A site that mixes exposed aromatic rings with charged side chains poses a double problem: a binder must cover the nonpolar surface while giving nearby polar groups partners to replace the water they lose. Here a nanobody meets such a site on a bacterial C4-type zinc ribbon domain-containing protein. All structures and outcomes are computed, not measured, with each change judged from a predicted interface.

Target sequence: MVEGESDERKKSREEVEIINEIKQIDELLSRFERILEELSENGLPEEEVEMILQELRDISSGKENLVTRIRRQIRNLYERFYERYRESAITTINADGFCQACFVRATPRQVADIKTGRKLVFCESCGRILIWRGEDNEKD

Starting nanobody: QLQLVESGGGLVQAGGSMRLSCAASRNIAYANTGWHRQAPGKQRELVAKIEYRVTEYADSVKGRFTISRDNTKNTVYLQMNSLKVEDTAVYYCAAADEETGRIYWGQGTQVTVSS

Co-folded model of the target and the binder:
């Protein structure tokens, strides 16, 4: 626990961490879906298709547990975006602060908040949640 | 570096159709690629994007424009149907580098829709 941090900041950091996990799961789901499509085109044995489908179900169930742990407003936004954009429902900024979904640049203040993971930031242009995937800072 | 070259712009009557092409200097099969436009006196806006198989459209063009990709030619297309005078703008192709997320822009192609 970071000493001196407000309850609101602690909650925001925890939500950012959960959102990062959800994004990783969404990418994994997308990867499995792409593999399944390729294998179906090549006549994959029924047993192997069933194994992949079971993995997708298990991964989706794990994601549901995470989604229930974020605030209802954020969850509703995420679920609406996921239906429309799938793994692109949560997006990243690059090192220069550009939203990877719509290519609009976040403000310097937003970039700082995103890169430190202090709070959830939304793209002002497309409305998606922005996260940082860089290898640099993990703490203030 | 990634280079993007647009083509296919020009003059067209309202109600007409036009197809824009964006040729990339290397493989963009998994790149987040899209079309943006800038009308005189307005800010550049997203028109359509494609990332793998997922497409997205601005509300103002949905149902009239279609983005597609030909991976064998490293080319992204924007099919524009039922064109309106309001679609008049310079259209830019853009793509994000898959590894760095750096955004590369084409030089733009003018589309003019006359009434």
């Amino acid at each position: 626990m970071v000493e001196g941090e407000s309850d609101e900041r602690k909650k925001s950091r925890e939500e950012v961490e959960i959102i990062n996990e959800i994004k990783q799961i969404d990418e994994l789901l997308s990867r499995f879906e792409r593999i399944l499509e390729e294998l179906s085109e090549n006549g994959l044995p029924e047993e192997e298709v069933e194994m992949i489908l079971q993995e997708l179900r298990d991964i989706s169930s794990g994601k549901e547990n995470l989604v229930t742990r974020i605030r209802r407003q954020i969850r509703n936004l995420y679920e609406r975006f996921y239906e429309r954009y799938r793994e692109s429902a949560i997006t990243t900024i690059n090192a220069d602060g550009f939203c990877q979904a719509c290519f609009v640049r976040a403000t310097p203040r937003q970039v700082a908040d995103i890169k430190t993971g202090r709070k959830l930031v939304f793209c002002e242009s497309c409305g998606r949640i922005l996260i940082w995937r860089g290898e640099d800072n993990e703490k203030d | 570096q990634l280079q993007l070259v647009e083509s296919g712009g020009g003059l067209v009557q309202a109600g007409g159709s036009m197809r824009l092409s964006c040729a990339a200097s290397r493989n963009i099969a998994y790149a987040n690629t899209g079309w943006h436009r800038q009308a005189p006196g307005k800010q550049r806006e997203l028109v359509a994007k494609i990332e793998y198989r997922v497409t997205e459209y601005a509300d103002s063009v949905k149902g009239r424009f279609t983005i597609s990709r030909d991976n064998t030619k490293n080319t992204v297309y924007l099919q524009m149907n039922s064109l309106k005078v309001e679609d008049t703008a310079v259209y830019y192709c853009a793509a994000a580098d898959e590894e760095t997320g750096r955004i590369y822009w084409g030089q733009g192609t003018q589309v003019t829709v006359s009434s």

Residues are numbered sequentially along each chain, not by an antibody scheme, and belong to the nanobody unless assigned to the target. Each design is made from the baseline, the best sequence so far, and compared with it.

## Design 1: positions 52 and 101

Replacing Tyr52 with Asp in CDR2 and Gly101 with Leu in CDR3 is predicted to be deleterious. In the baseline, Tyr52 rests against target Arg34, and the Gly101 backbone hydrogen-bonds to target Asn94 and Gln100. Leucine may crowd that close approach, but the variant cannot be placed reliably, so the cause is uncertain.

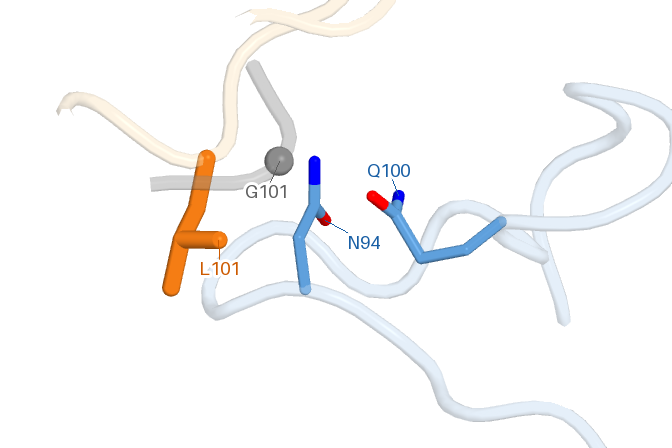
Gly101 to Leu, laid onto the earlier pose, with the old residue gray, the new one orange, and target Asn94 and Gln100 blue. The close-ups each come from a single predicted structure, whose polar contacts are dashed; some don't hold up in repeat predictions, and the text doesn't count them.

## Design 2: positions 56 and 100

With Glu56 to Asp in CDR2 and Thr100 to Gln in CDR3, the modelled interaction gets stronger. Glu56 lies against target Tyr85 and pairs with target Arg128, whereas Asp56 hydrogen-bonds to that tyrosine and pairs with target Arg84. Position 100 makes little contact either way.

The pose shifts, giving salt bridges from Glu51 to target Arg128 and from Glu98 to target Lys23, so the benefit may be indirect. Both replacements enter the baseline.

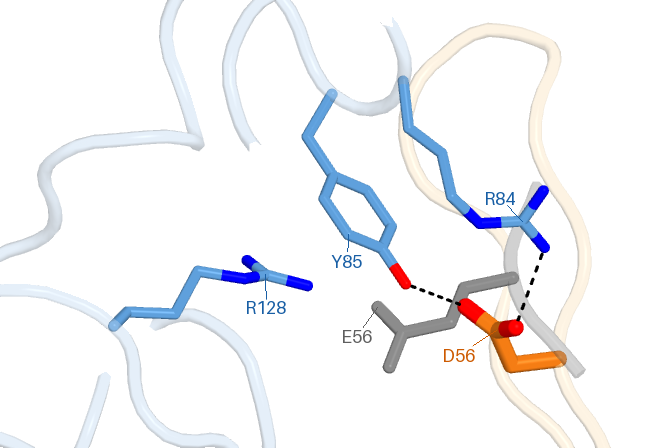
Glu56 to Asp, with target Arg84, Tyr85 and Arg128.

## Design 3: position 96

Ala96 to Gly, in CDR3, is predicted to be beneficial. Alanine touches target Gln100 and Phe103, while glycine only grazes the latter. Elsewhere, His36 gains a hydrogen bond to the backbone of target Cys102, and Glu51 to target Ser88. Removing the methyl group may let neighbouring residues settle better. Gly96 is carried forward.

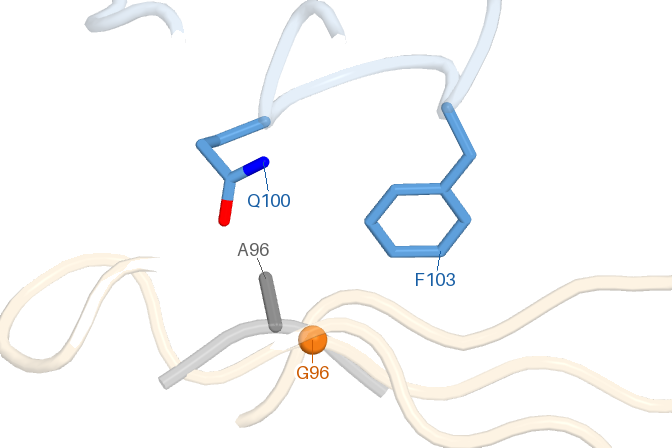
Ala96 to Gly, beside target Gln100 and Phe103.

## Design 4: positions 54 and 103

The design combining Val54 to Ile in CDR2 with Ile103 to Val in CDR3 is expected to be a weaker binder. Position 54 still meets target Arg84 and Tyr85. Ile103 spans target Phe98 and Phe103, but the shorter valine reaches only the latter, a plausible source of the loss.

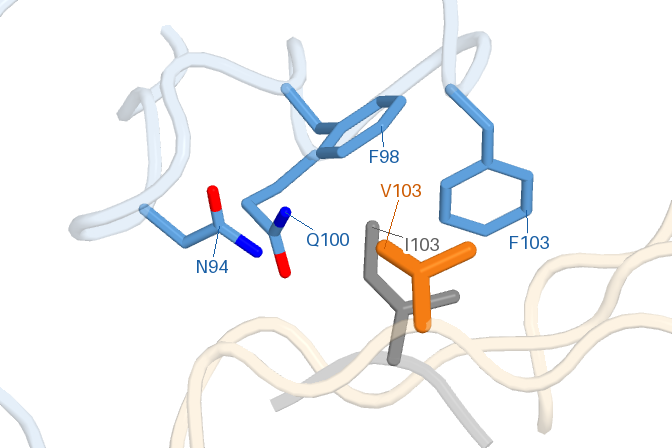
Ile103 to Val, with target Asn94, Phe98, Gln100 and Phe103.

## Design 5: positions 52 and 54

Tyr52 to Lys together with Val54 to Ile is predicted to be neutral, and the baseline stays. Position 52 trades a hydrogen bond to target Glu37 for a salt bridge to target Glu87, while Ile54 keeps valine's contacts. Its apparent tolerance here points toward Val103 as the problem in design 4.

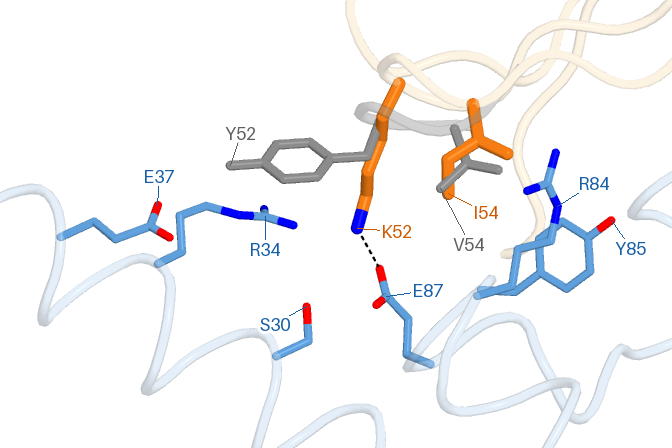
Tyr52 to Lys and Val54 to Ile, with target Glu37, Arg84, Tyr85 and Glu87.

## Design 6: positions 52 and 56

After Tyr52 to Gly and Asp56 to Glu, the modelled interaction gets weaker. Glu56 preserves the contacts with target Arg84 and Tyr85, but Gly52 loses the hydrogen bond to target Glu37. Glycine may also loosen CDR2, making it the likelier cause.

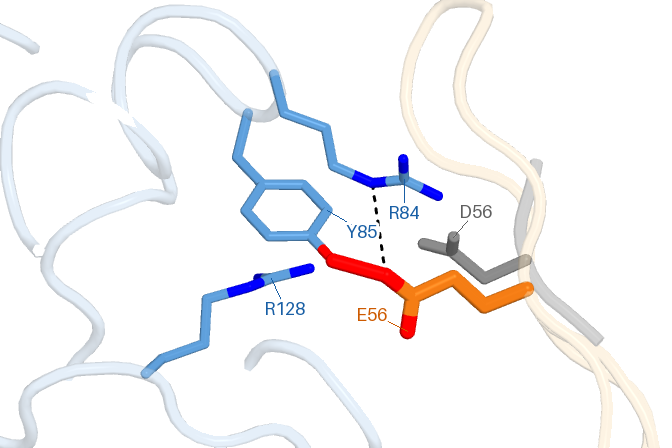
Asp56 to Glu, near target Arg84, Tyr85 and Arg128.

## Design 7: positions 101 and 103

Gly101 to Ala with Ile103 to Met is predicted to be strongly deleterious. Methionine still covers target Phe98 and Phe103. However, position 101 loses its backbone hydrogen bond to target Asn94, and Glu98 loses a hydrogen bond to target Thr92. The loop may need glycine's backbone freedom, although methionine could share the blame.

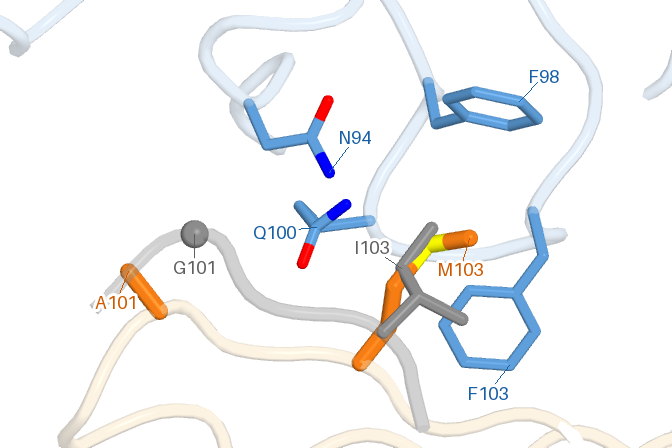
Gly101 to Ala and Ile103 to Met, with target Asn94, Phe98, Gln100 and Phe103.

## Design 8: positions 56 and 98

A nanobody carrying Asp56 to Thr and, in CDR3, Glu98 to Leu is expected to be a much weaker binder. In the baseline, Asp56 pairs with target Arg84, while Glu98 pairs with target Lys23 and hydrogen-bonds to target Thr92. No dependable pose emerges for the variant, but neither uncharged replacement could supply those salt bridges.

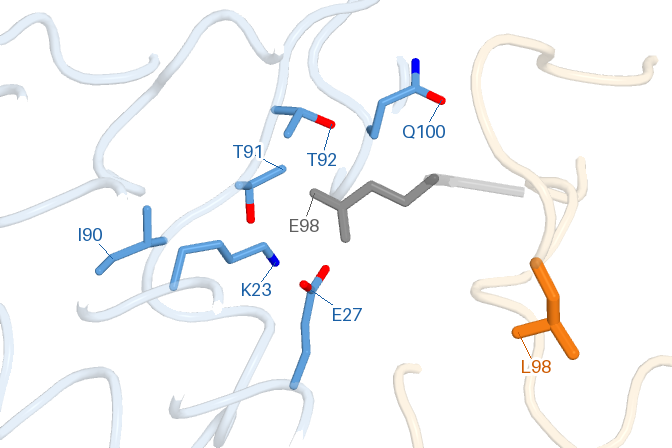
Glu98 to Leu, laid onto the earlier pose, with target Lys23, Glu27, Thr92 and Gln100.

## Design 9: positions 49 and 52

Lys49 to Met and Tyr52 to Thr, both in CDR2, make the modelled interaction stronger. Lys49 touches target Cys102 but holds a positive charge near target Arg128. Methionine keeps the contact, removes the charge and also reaches target Phe103. Thr52 has no stable partner, while Glu99 gains a salt bridge to target Arg31.

Less repulsion and better packing could explain the gain, though neither replacement is tested alone. Both join the baseline.

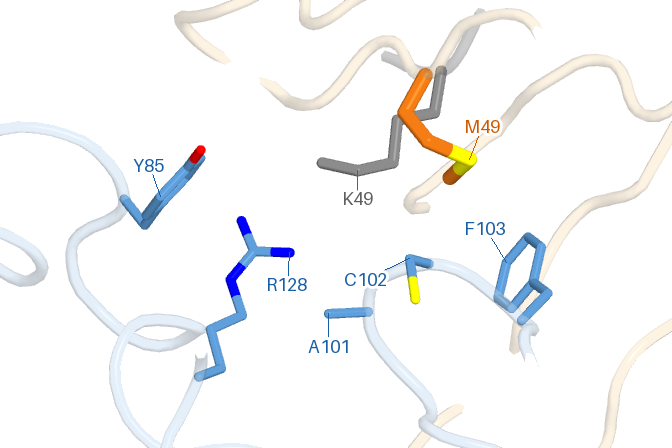
Lys49 to Met, with target Cys102, Phe103 and Arg128.

## Design 10: positions 94 and 98

Within CDR3, Ala94 to Phe plus Glu98 to Ser is predicted to be highly deleterious. Serine gives up the links to target Lys23 and Thr92. Phe94 touches target Phe103 as alanine does, but His36 and Met49 lose contact with that ring. Both crowding and lost polar bonds may contribute.

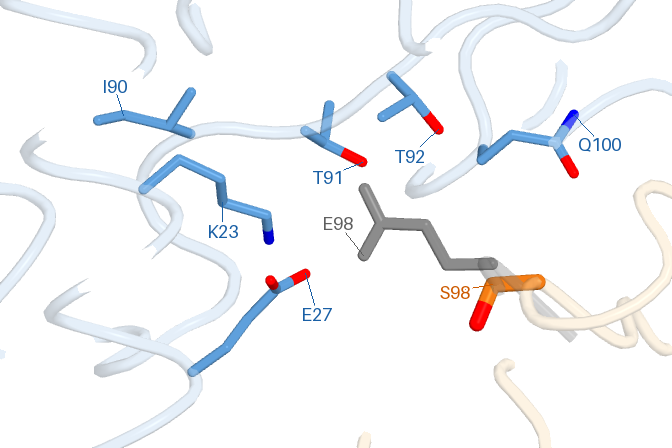
Glu98 to Ser, with target Lys23, Glu27, Thr92 and Gln100.

## Design 11: position 54

Val54 to Tyr alone weakens the modelled interaction. Tyrosine stays against target Tyr85, leaves target Arg84 and hydrogen-bonds to target Arg128. Meanwhile, Glu51 loses its bonds to that arginine and to target Ser88. The new contact seems to cost more than it brings.

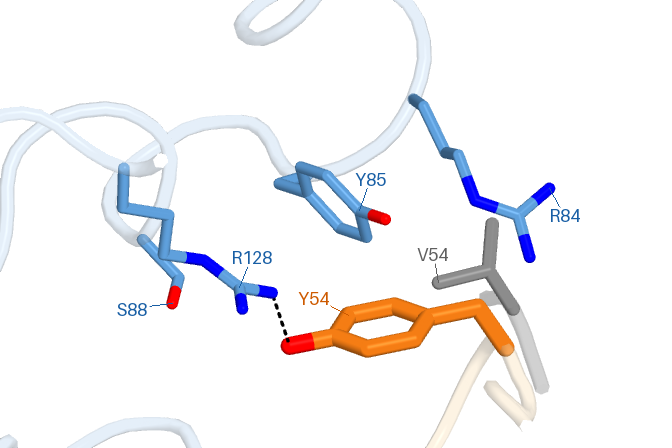
Val54 to Tyr, among target Arg84, Tyr85, Ser88 and Arg128.

## Design 12: positions 96 and 98

Gly96 to Trp and Glu98 to His are expected to give a weaker binder. Tryptophan adds packing against target Asn94, Gln100 and Phe103, but histidine holds none of glutamate's contacts, and Glu99 parts from target Arg31. The extra packing apparently cannot make up for these losses.

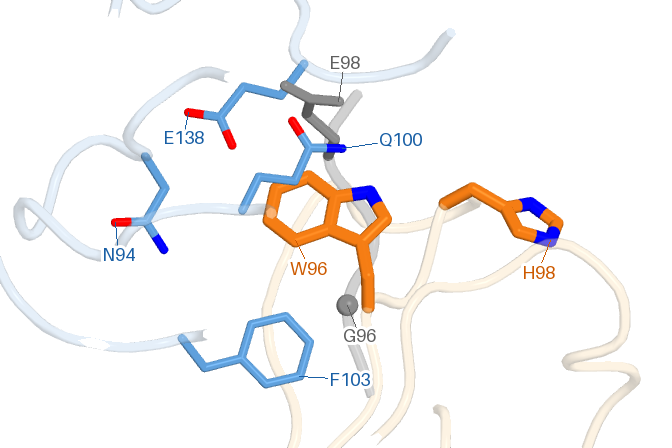
Gly96 to Trp and Glu98 to His, with the old binder laid onto the new pose, near target Asn94, Gln100 and Phe103.

## Design 13: positions 51 and 97

Glu51 to Ser in CDR2 and Asp97 to Thr in CDR3 leave the modelled interaction about the same, so neither is kept. Serine loses glutamate's contacts with target Tyr85, Ser88 and Arg128, while position 97 only brushes target Gln100 in either form. Although Glu98 gains a hydrogen bond to target Thr91, the contacts do not readily explain this tolerance.

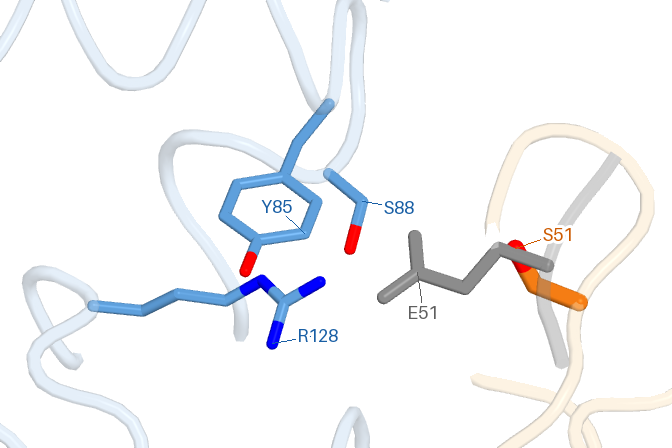
Glu51 to Ser, with target Tyr85, Ser88 and Arg128.

## Design 14: positions 56 and 103

With Asp56 to Ile and Ile103 to Tyr, the modelled interaction gets far weaker. Isoleucine cannot form aspartate's salt bridge to target Arg84, and tyrosine may be too bulky beside target Phe98 and Phe103. Both explanations are tentative, since the variant's pose is unreliable.

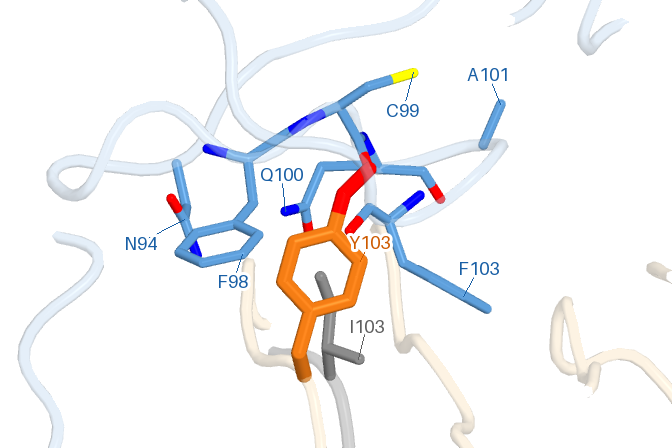
Ile103 to Tyr, with target Phe98, Gln100 and Phe103.

## Design 15: positions 30 and 103

Tyr30 to Phe in CDR1, paired with Ile103 to Thr, is predicted to be deleterious. Either ring at position 30 leans on target Arg34. Threonine gains hydrogen bonds to target Asn94 and Gln100 but, like valine, misses target Phe98, suggesting that nonpolar reach matters more here.

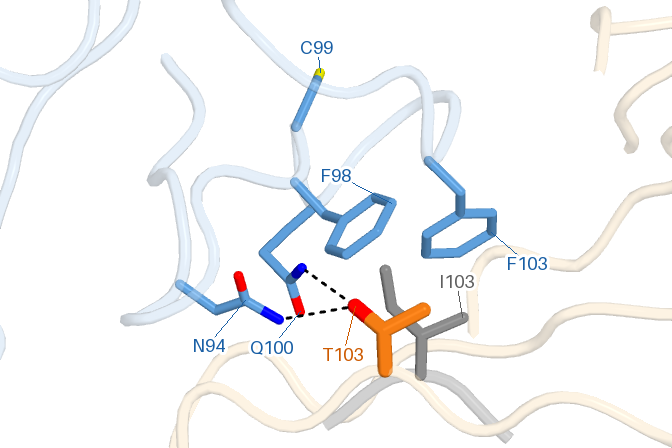
Ile103 to Thr, with target Asn94, Phe98, Gln100 and Phe103.

## Design 16: position 56

On its own, Asp56 to Glu is predicted to be neutral, and aspartate stays. Either acid pairs with target Arg84 and hydrogen-bonds to target Tyr85. This supports Gly52 as the liability in design 6 and cautions against crediting design 2 simply to a shorter acid.

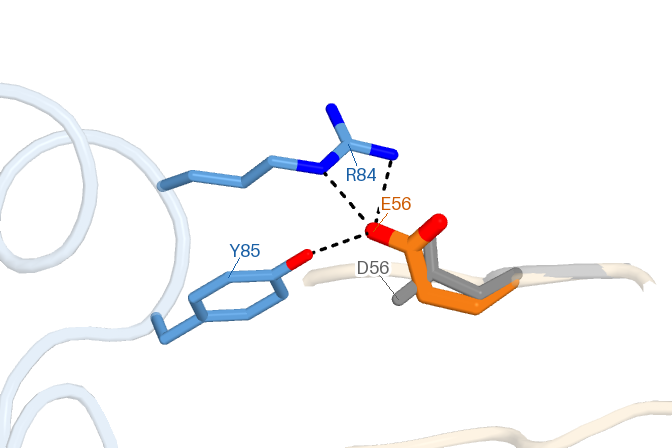
Asp56 to Glu, beside target Arg84 and Tyr85.

## What the predictions favor

The best overall is design 9, which carries Lys49 to Met, Tyr52 to Thr, Glu56 to Asp, Ala96 to Gly and Thr100 to Gln. Its interface is modelled with confidence, and it is expected to be a much stronger binder than the start.

Final nanobody: QLQLVESGGGLVQAGGSMRLSCAASRNIAYANTGWHRQAPGKQRELVAMIETRVTDYADSVKGRFTISRDNTKNTVYLQMNSLKVEDTAVYYCAAGDEEQGRIYWGQGTQVTVSS

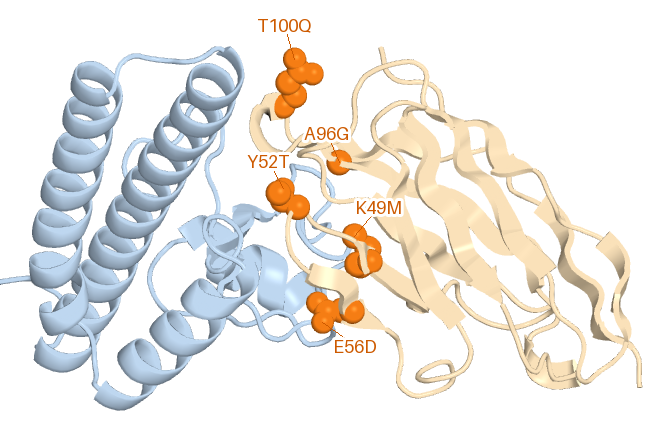
The final complex, with the target pale blue, the binder pale orange and the changed side chains as orange spheres.

The predictions favor a snug, largely nonpolar enclosure for target Phe103, formed by Met49, Ala94, Ile103 and the framework residues His36 and Trp105. Isoleucine, which also reaches target Phe98, appears best suited to position 103. Small residues are favored nearby: alanine at 94 and glycine at 96 and 101.

Around this core, the models favor Glu98 facing target Lys23 and Thr92, and either acid at 56 facing target Arg84 and Tyr85. Position 54 suits valine or isoleucine, while 51 and 52 seem more permissive, although designs with Asp or Gly at 52 fare worse.

The changes to avoid are removing the acid at 56 or 98, restoring a positive charge at 49, and placing large rings at 54, 94, 96 or 103. Most of this advice rests on paired replacements, so each residue's share remains an inference.